Mutating a minibinder against a TetR family transcriptional regulator

The target is a TetR family transcriptional regulator: MKQRSKAGHRTPIREQQRLDPSEREAIIAREAVTFFAEYGFEGQTRELAKRLRITQPLLYRYFPSKEALIERVYQDVFVERWKPSWEKIITDRSVPLKARLVRFYREYAAVILTYEWIRLFMFAGLKDLGLNARYLKMLRERAFEKVVEEIRVEYGRPSTGELPVTDLEIEMVWGLHAAIFYLGVRQFIYSMPLETDVNSIIDAKIATFLNGFRSVLPAKG

Starting binder: MSELVRAALDPDSDVSDEELEAGFERFVEDREDDDDDDDDEREDDINLARILVERKREENRRRRRRQ

Computed backbone of the complex, before any changes:
């Protein structure tokens, strides 16, 4: 029995040609975003490995369960794309309120109105994975409640610290979000092209929203 | 993380299709590989780099179509 006389020489090329673990993980996660956006979360991880043209052991080394992979997709698409600067934009009273909201909603729309974002959000909701509730809670706390506070200040009404945000106020802000989100549903779920520039639509919806919001504000003190 | 991988994973990167292809060719260019136990991991890495480049090229095509 014998013999395997490989010279024991390390080839420097193999070390230069290998991805490090963080690179492999990131590439797999990036493809998982596309994969689940196309097939939904019912898609099998074996099919993901086939699509990547890698072995199943490599896939499991980085993502030992489908749930781990879904959680990473949630982090990469919904959590990591939130910009902390948006909270500052909404609350910066050195800028007129309408301009603050136009800037925030245009930037926010640019992030969420994509094929992958819209389809993943819809698939997560239909699967009742709890991911949508986590995201919408964050959205309400970081953006919507601040929007109500800034509108109240603009119109001389009690702060939300003095009088909590009302159910109707928050529903109006949910309505604005829903109108913007629905642009993505029309484009990426219903395959209906928009006939008007998205930013023009957002500007008009914010103007209408602010003009109408006065009807739901609590009375002046 | 290598220059190719970083540029291709960054959604804001404006790396060109030509740069992506050149970077991928350099990543693969070494054909001294013979079959042994370590070569399976090398092939997996080549396949990961390939799909990454394909996805970034698709993103580049979508941007060229304009909004």
């Amino acid at each position: 029995m014998k013999q395997r006389s490989k010279a024991g020489h390390r080839t420097p090329i193999r070390e230069q040609q290998r991805l490090d673990p963080s690179e492999r993980e990131a590439i797999i996660a990036r493809e998982a975003v596309t994969f689940f956006a196309e097939y939904g979360f019912e898609g099998q991880t074996r099919e993901l490995a086939k699509r990547l043209r890698i072995t199943q052991p490599l896939l499991y080394r980085y993502f030992p369960s489908k749930e781990a992979l879904i959680e990473r997709v949630y982090q990469d698409v919904f959590v990591e794309r939130w910009k902390p600067s948006w909270e500052k934009i909404i609350t910066d009273r050195s800028v007129p309120l309408k301009a603050r909201l136009v800037r925030f909603y245009r930037e926010y729309a640019a992030v969420i109105l994509t094929y992958e974002w819209i389809r993943l959000f819809m698939f997560a909701g239909l699967k009742d994975l709890g991911l949508n509730a986590r995201y919408l809670k964050m959205l309400r706390e970081r953006a919507f409640e601040k929007v109500v506070e800034e509108i109240r200040v603009e119109y001389g009404r009690p702060s939300t610290g003095e009088l909590p945000v009302t159910d109707l106020e928050i529903e109006m802000v949910w309505g604005l979000h829903a109108a913007i989100f629905y642009l993505g549903v029309r484009q990426f779920i219903y395959s209906m092209p928009l006939e008007t520039d998205v930013n023009s639509i957002i500007d008009a919806k914010i103007a209408t929203f602010l003009n109408g919001f006065r009807s739901v504000l609590p009375a002046k003190g | 993380m290598s220059e190719l991988v970083r540029a291709a994973l960054d959604p804001d990167s404006d790396v060109s299709d030509e740069e992506l292809e050149a970077g991928f060719e350099r990543f693969v260019e070494d054909r001294e590989d013979d079959d042994d136990d370590d070569d399976d991991e090398r092939e997996d890495d080549i396949n990961l780099a390939r799909i990454l480049v394909e996805r970034k090229r698709e993103e580049n095509r979508r941007r060229r179509r304009r909004q």

All structures and effects on binding described here are computed predictions, not measurements.

Trial 1. Problem: The binder's Leu48 nestles among the target's Leu19, Arg24, Ile27, Leu52 and Ile54, and its own Leu52 meets target Ile27. What follows from mutating leucine 48 to methionine and leucine 52 to serine, plus glutamate 32 to aspartate and aspartate 33 to glutamate outside the interface? Solution: Predicted affinity falls sharply, and no reliable binding position emerges. Disrupted hydrophobic packing is a likely cause, though no mutation is isolated.

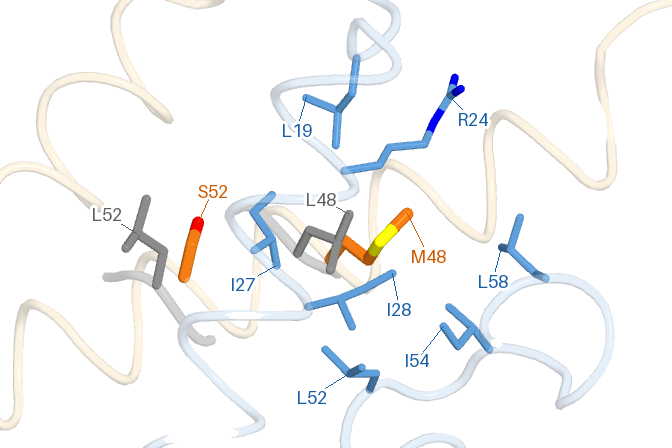
Binder leucine 48 to methionine and leucine 52 to serine (old side chains gray, new orange), with target Leu19, Ile27 and Ile54 (blue). Throughout, dashed lines are the polar contacts of just the one model drawn; only those that persist from model to model count as bonds in the text.

Trial 2. Problem: Binder Met1 rests on target Glu23, Asp34 grazes target Arg14, and Ile51 meets target Glu31. How do methionine 1 to serine, aspartate 34 to leucine and isoleucine 51 to valine fare? Solution: The variant ranks better and becomes the best design so far. Val51 touches target Leu52 as well as Glu31, while Ser1 and Leu34 make only glancing contact. Valine may fit more snugly, but the credit belongs to the group.

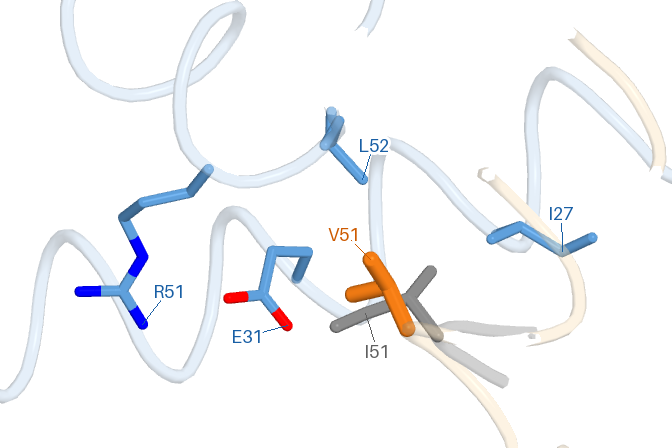
Isoleucine 51 to valine, with target Glu31 and Leu52.

Trial 3. Problem: Binder Glu41 lies against target Arg18 and forms a salt bridge with it. Does shortening glutamate 41 to aspartate matter? Solution: Predicted affinity holds steady, and the mutation is not kept. Asp41 loses the packing but retains the bridge, suggesting that charge matters more than length.

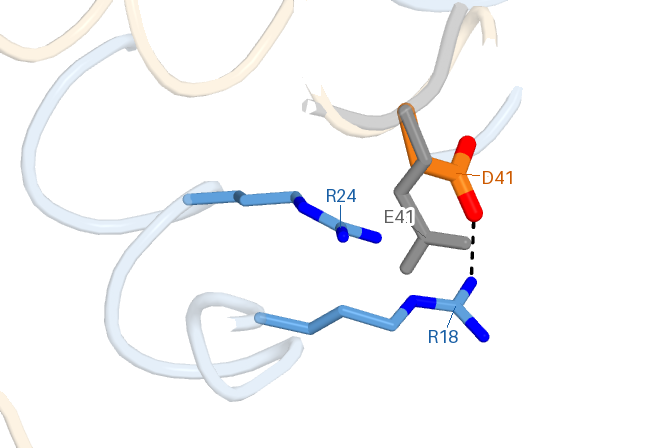
Glutamate 41 to aspartate, with target Arg18 and Arg24.

Trial 4. Problem: Binder Arg31 hydrogen-bonds to target Gln17's backbone, Asp38 skims and Glu41 pairs with target Arg18, and Asp44 touches target Leu58. What about arginine 31 to valine, aspartate 38 to serine, glutamate 41 to aspartate and aspartate 44 to methionine? Solution: The design ranks about the same and is set aside. Val31 loses the hydrogen bond, Asp41 switches to target Arg61, and Met44 reaches target Arg24, Leu58 and Tyr62. Gains and losses may cancel.

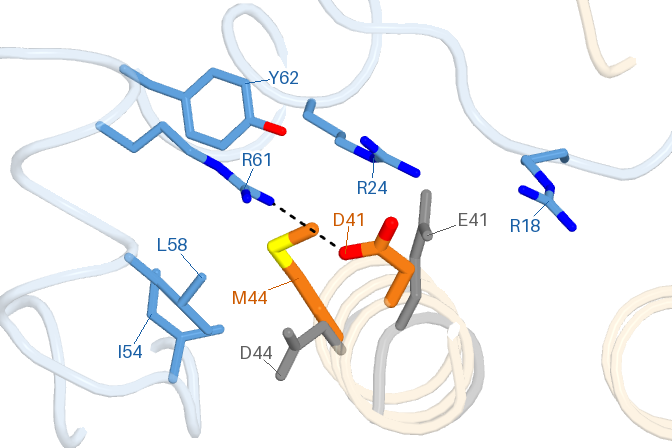
Aspartate 44 to methionine and glutamate 41 to aspartate, with target Arg18, Leu58, Arg61 and Tyr62.

Trial 5. Problem: Binder Asp45 hydrogen-bonds to target Leu19's backbone and forms a salt bridge with target Arg24. What does aspartate 45 to threonine do? Solution: It gives a far poorer predicted binder. Thr45 still touches target Leu19 but makes neither polar interaction, so the carboxylate appears to be an anchor.

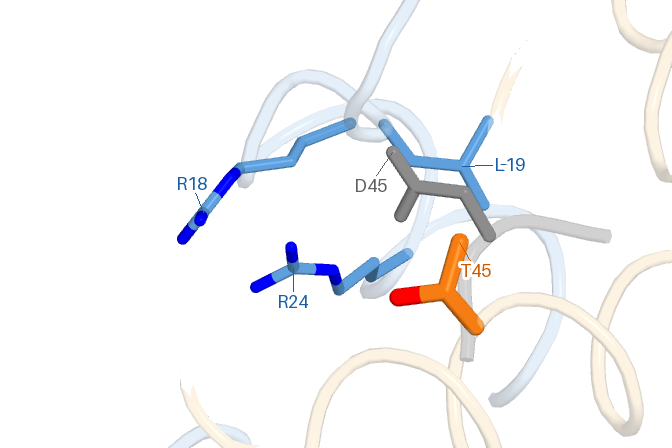
Aspartate 45 to threonine, with target Leu19 and Arg24.

Trial 6. Problem: Binder Ser2 hydrogen-bonds through its backbone to target Glu23, and Val51 touches target Glu31 and Leu52. What comes of serine 2 to lysine and valine 51 to threonine, with valine 28 to alanine and glutamate 43 to glutamine at noncontacting positions? Solution: The prediction is about level, so none is kept. Lys2 gains a salt bridge to target Glu23 and Thr51 preserves valine's contacts. However, the binder shifts and its Val5 leaves target Ile27, perhaps offsetting the gain.

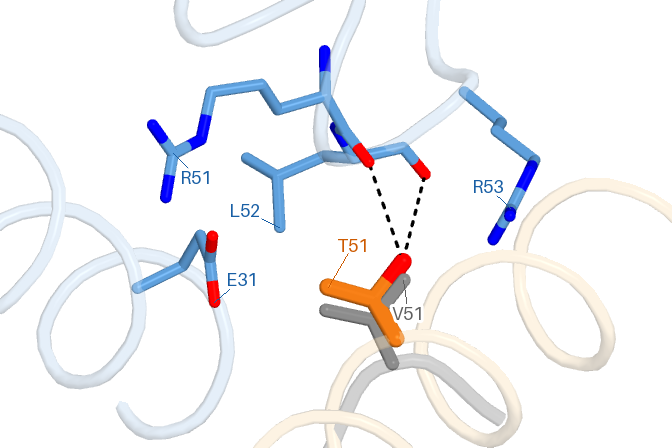
Valine 51 to threonine, with target Glu31 and Leu52.

Trial 7. Problem: Binder Phe27 leans against target Leu19. How does phenylalanine 27 to leucine compare? Solution: It comes out behind in the prediction. The binder shifts, Leu27 meets target Gln17 instead, and binder Arg31 loses its hold on that glutamine. The larger ring probably helps seat the second helix.

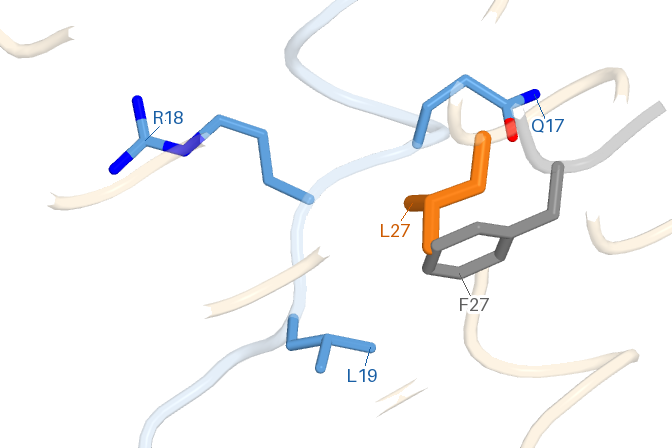
Phenylalanine 27 to leucine, with target Gln17 and Leu19.

Trial 8. Problem: Binder Ser2 bonds to target Glu23, Asp45 and Arg55 pair with target Arg24 and Glu31 respectively, and Leu48 occupies the hydrophobic patch. What happens with serine 2 to tyrosine, aspartate 45 to glutamate, leucine 48 to valine and arginine 55 to histidine? Solution: The variant ranks far worse and cannot be placed with confidence. Disturbing two salt bridges and the central packing together may be too much.

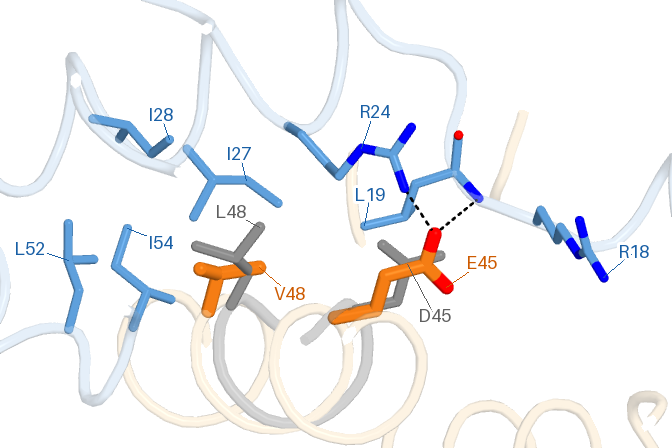
Leucine 48 to valine and aspartate 45 to glutamate, with target Leu19, Arg24 and Ile27.

Trial 9. Problem: Binder Ser1 brushes target Asp20 and Glu23, Arg31 and Asn47 bond to the target backbone at Gln17 and Arg53 respectively, and Val51 meets target Glu31 and Leu52. What of serine 1 to tryptophan, arginine 31 to glutamate, asparagine 47 to isoleucine and valine 51 to histidine? Solution: Predicted affinity drops steeply, leaving the complex uncertain. Lost hydrogen bonds or crowding at position 51 could contribute.

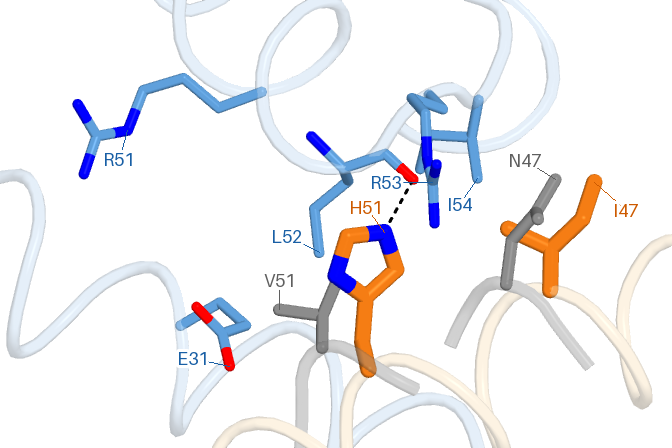
Valine 51 to histidine and asparagine 47 to isoleucine, with target Glu31, Leu52 and Arg53.

Trial 10. Problem: Binder Leu34 grazes target Gln17, Asp44 touches target Leu58, Leu48 fills the hydrophobic patch, and Arg66 has no lasting partner. How do leucine 34 to phenylalanine, aspartate 44 to glutamate, leucine 48 to lysine and arginine 66 to methionine perform? Solution: They come out far behind in the prediction, with no dependable binding arrangement. Burying lysine's charge among nonpolar side chains is a plausible culprit, though untested alone.

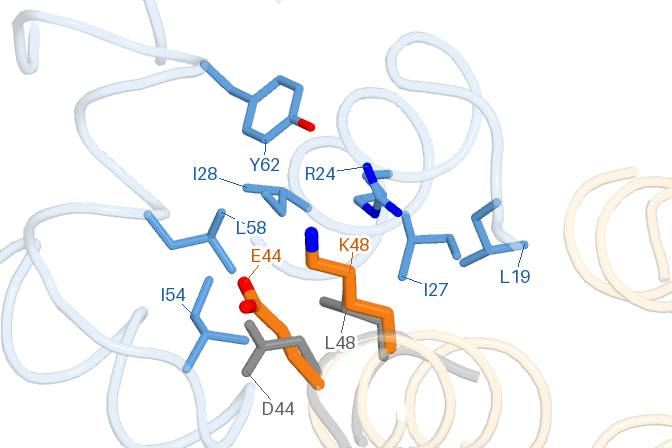
Leucine 48 to lysine and aspartate 44 to glutamate, overlaid on the earlier design's pose, with target Ile27, Ile54 and Leu58.

Trial 11. Problem: Binder Glu32 makes no persistent target contact. Does reversing its charge, glutamate 32 to lysine, register? Solution: The ranking is essentially unchanged, and Glu32 stays. Lys32 finds no partner either, which probably explains the indifference.

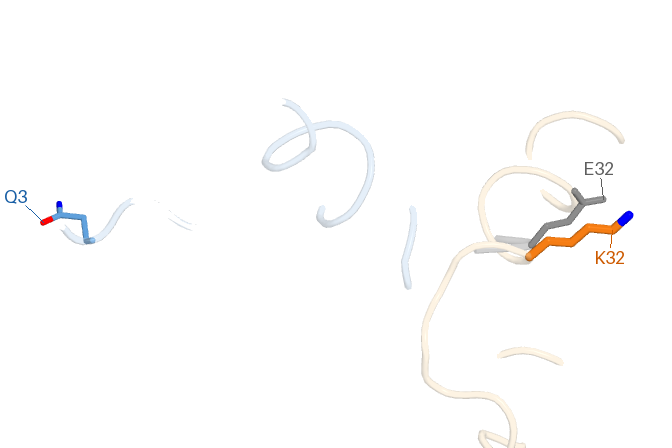
Glutamate 32 to lysine, with target Gln3.

Trial 12. Problem: Binder Asp44, on the third helix, rests against target Leu58. What is the effect of aspartate 44 to glutamine? Solution: Predicted affinity rises, making this the best design so far. Gln44 lies against target Ile54 and Leu58 and hydrogen-bonds to both the backbone and side chain of target Thr55. The longer, neutral amide can donate as well as accept hydrogen bonds, which seems to suit this partly hydrophobic edge.

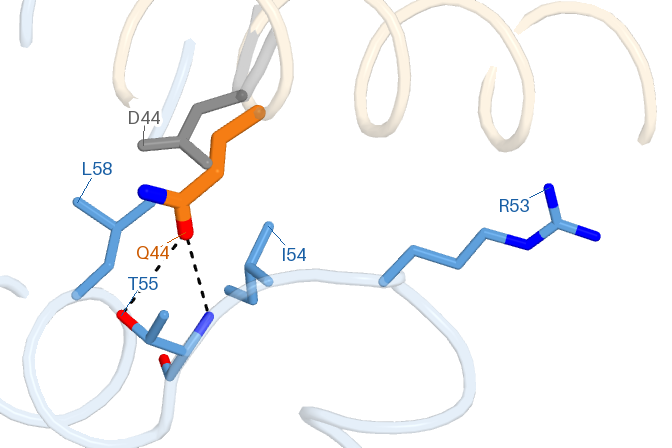
Aspartate 44 to glutamine, with target Ile54, Thr55 and Leu58.

Trial 13. Problem: Binder Glu59 forms a salt bridge with target Arg30. What results from glutamate 59 to aspartate, plus alanine 7 to leucine, valine 15 to isoleucine and lysine 56 to arginine at noncontacting positions? Solution: This is a better predicted binder, and all four mutations carry forward. Asp59 keeps the bridge, while the others remain out of contact. Binder Arg55 gains a hydrogen bond to target Thr34, but the mutated residues' own contacts do not explain the improvement.

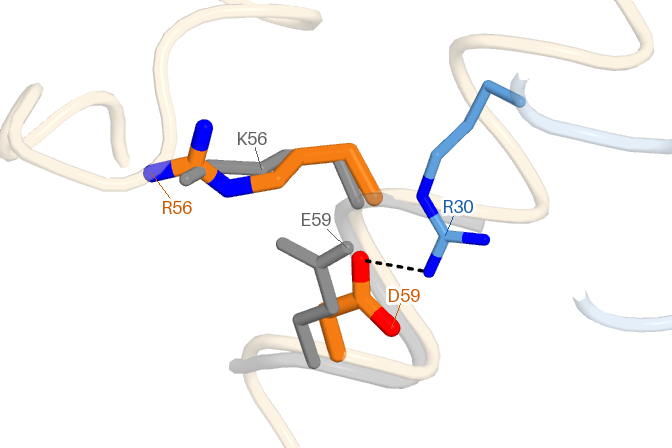
Glutamate 59 to aspartate and lysine 56 to arginine, with target Arg30.

Trial 14. Problem: Binder Phe27 contacts target Leu19, whereas its Glu29 and Asp36 have no regular partners. How do phenylalanine 27 to methionine, glutamate 29 to aspartate and aspartate 36 to lysine fare? Solution: The variant ranks worse. Met27 still reaches target Leu19, but the binder moves and its Arg31 loses the bond to target Gln17. A flexible chain may brace less well than a ring, though the other mutations could contribute.

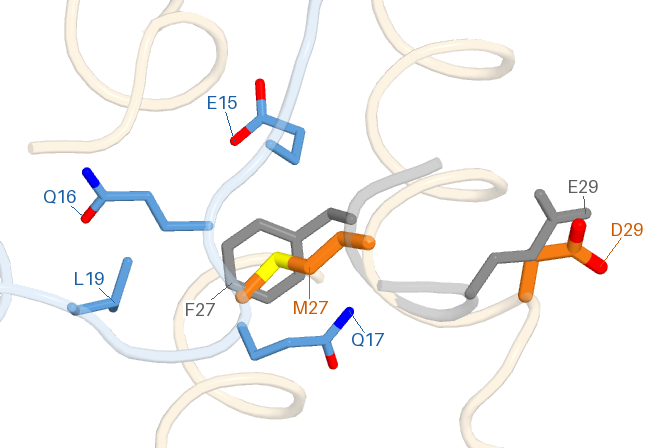
Phenylalanine 27 to methionine and glutamate 29 to aspartate, with the old binder overlaid on the new pose beside target Gln17 and Leu19.

Trial 15. Problem: Binder Leu9 touches target Ala26 and Arg30, Gln44 bonds to target Thr55, and Arg55 engages target Arg30, Glu31 and Thr34. What follows from leucine 9 to glutamine, glutamine 44 to tyrosine, arginine 55 to lysine and, outside the interface, arginine 26 to asparagine? Solution: Predicted affinity falls a long way, and the binder repositions. Lys55 retains the salt bridge and hydrogen bond, so Gln9's loose contact and Tyr44's missing hydrogen bonds look likelier causes.

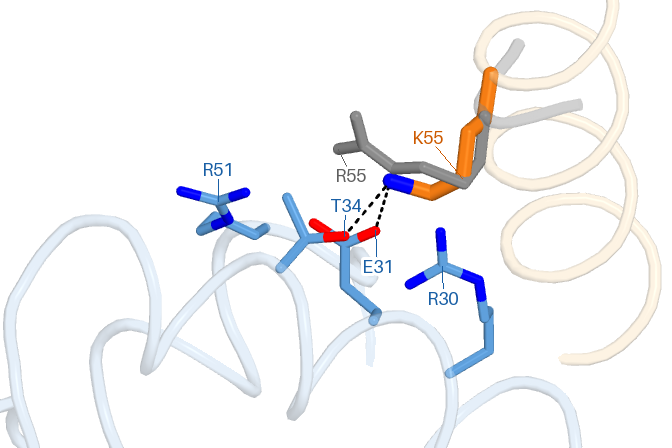
Arginine 55 to lysine, with target Arg30, Glu31 and Thr34.

Trial 16. Problem: With binder Phe27 lying on target Leu19, what does phenylalanine 27 to glutamate do? Solution: It ranks far worse. Glu27 leaves the leucine and bonds through its backbone to target Gln17, which binder Arg31 releases. A charged group is presumably a poor substitute for a nonpolar ring here.

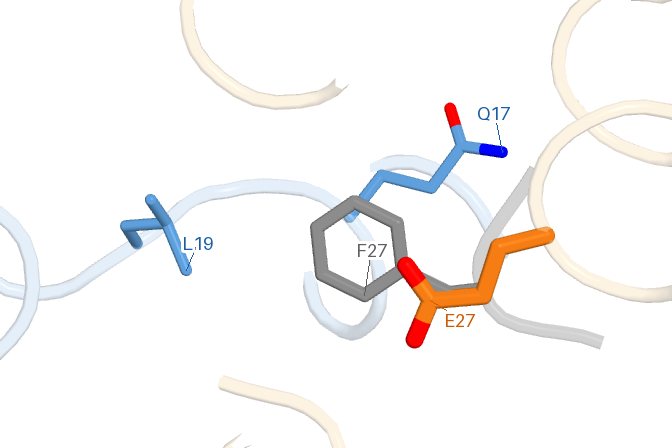
Phenylalanine 27 to glutamate, with target Gln17 and Leu19.

Trial 17. Problem: Binder Asp30 sits against target Gln17. Does lengthening aspartate 30 to glutamate matter? Solution: The prediction is roughly a tie, and Asp30 remains. Glu30 only skims target Gln17, but binder Leu34 settles against it, possibly compensating.

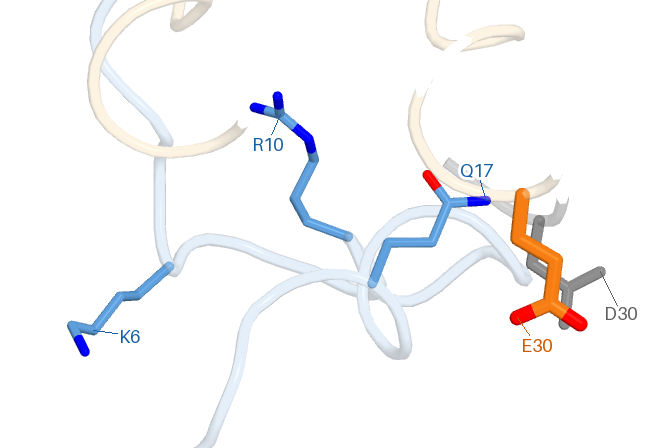
Aspartate 30 to glutamate, with target Lys6, Arg10 and Gln17.

Trial 18. Problem: Binder Ser1 bonds through its backbone to target Asp20, and Glu41 pairs with target Arg18 and Arg24. What about serine 1 to histidine, glutamate 41 to arginine and, at a noncontacting position, glutamate 29 to tyrosine? Solution: The result is a much poorer predicted binder that sits differently. His1 loses the hydrogen bond, and Arg41 faces target Arg18, Arg24 and Arg61, probably replacing attraction with repulsion.

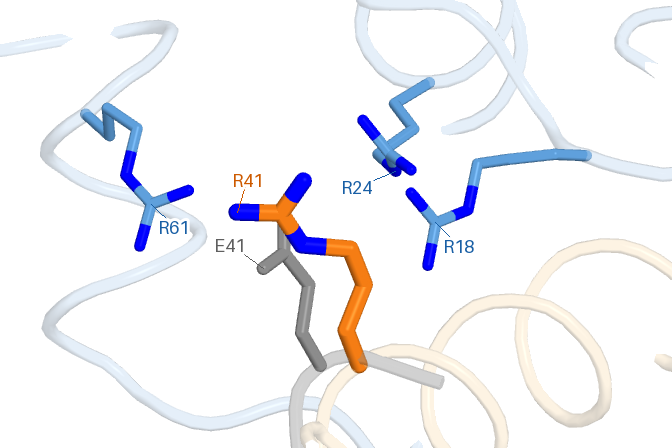
Glutamate 41 to arginine, with target Arg18, Arg24 and Arg61.

The best design overall comes from trial 13 and also carries the mutations of trials 2 and 12. It ranks far better than the start and has a confidently predicted interface.

Final binder: SSELVRLALDPDSDISDEELEAGFERFVEDREDLDDDDDDEREQDINLARVLVERRREDNRRRRRRQ

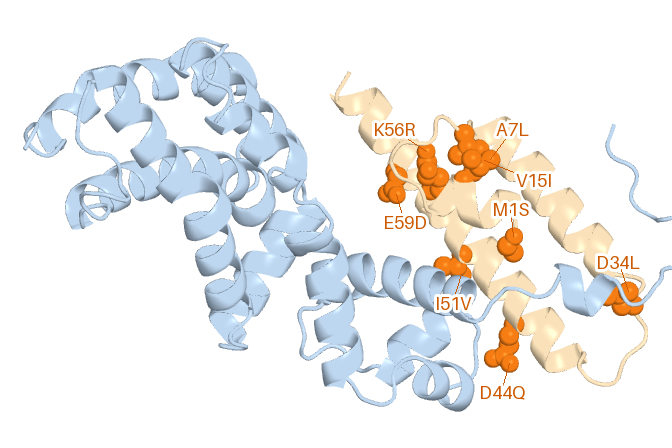
The final complex, with the target pale blue, the binder pale orange and side chains that differ from the start as orange spheres.

The predictions favor a binder whose third helix carries most of the interface. They favor leucine at 48 against target Ile27, Leu52 and Ile54, flanked by the binder's Leu52 and a compact residue such as Val51, although these positions change only alongside others. Single mutations give firmer support for aspartate at 45, holding target Leu19 and Arg24; glutamine at 44, bonding to target Thr55; and, on the second helix, phenylalanine at 27 against target Leu19.

Around this core, the favored design offers acidic side chains at 41 and 59 to the target's arginines, Arg55 to target Glu31, and Asn47 to the backbone of target Arg53, while its Val5 and Leu9 add nonpolar packing. The predictions argue against removing the carboxylate at 45 or the ring at 27 and, less directly, against replacing Leu48 or putting a positive charge at 41.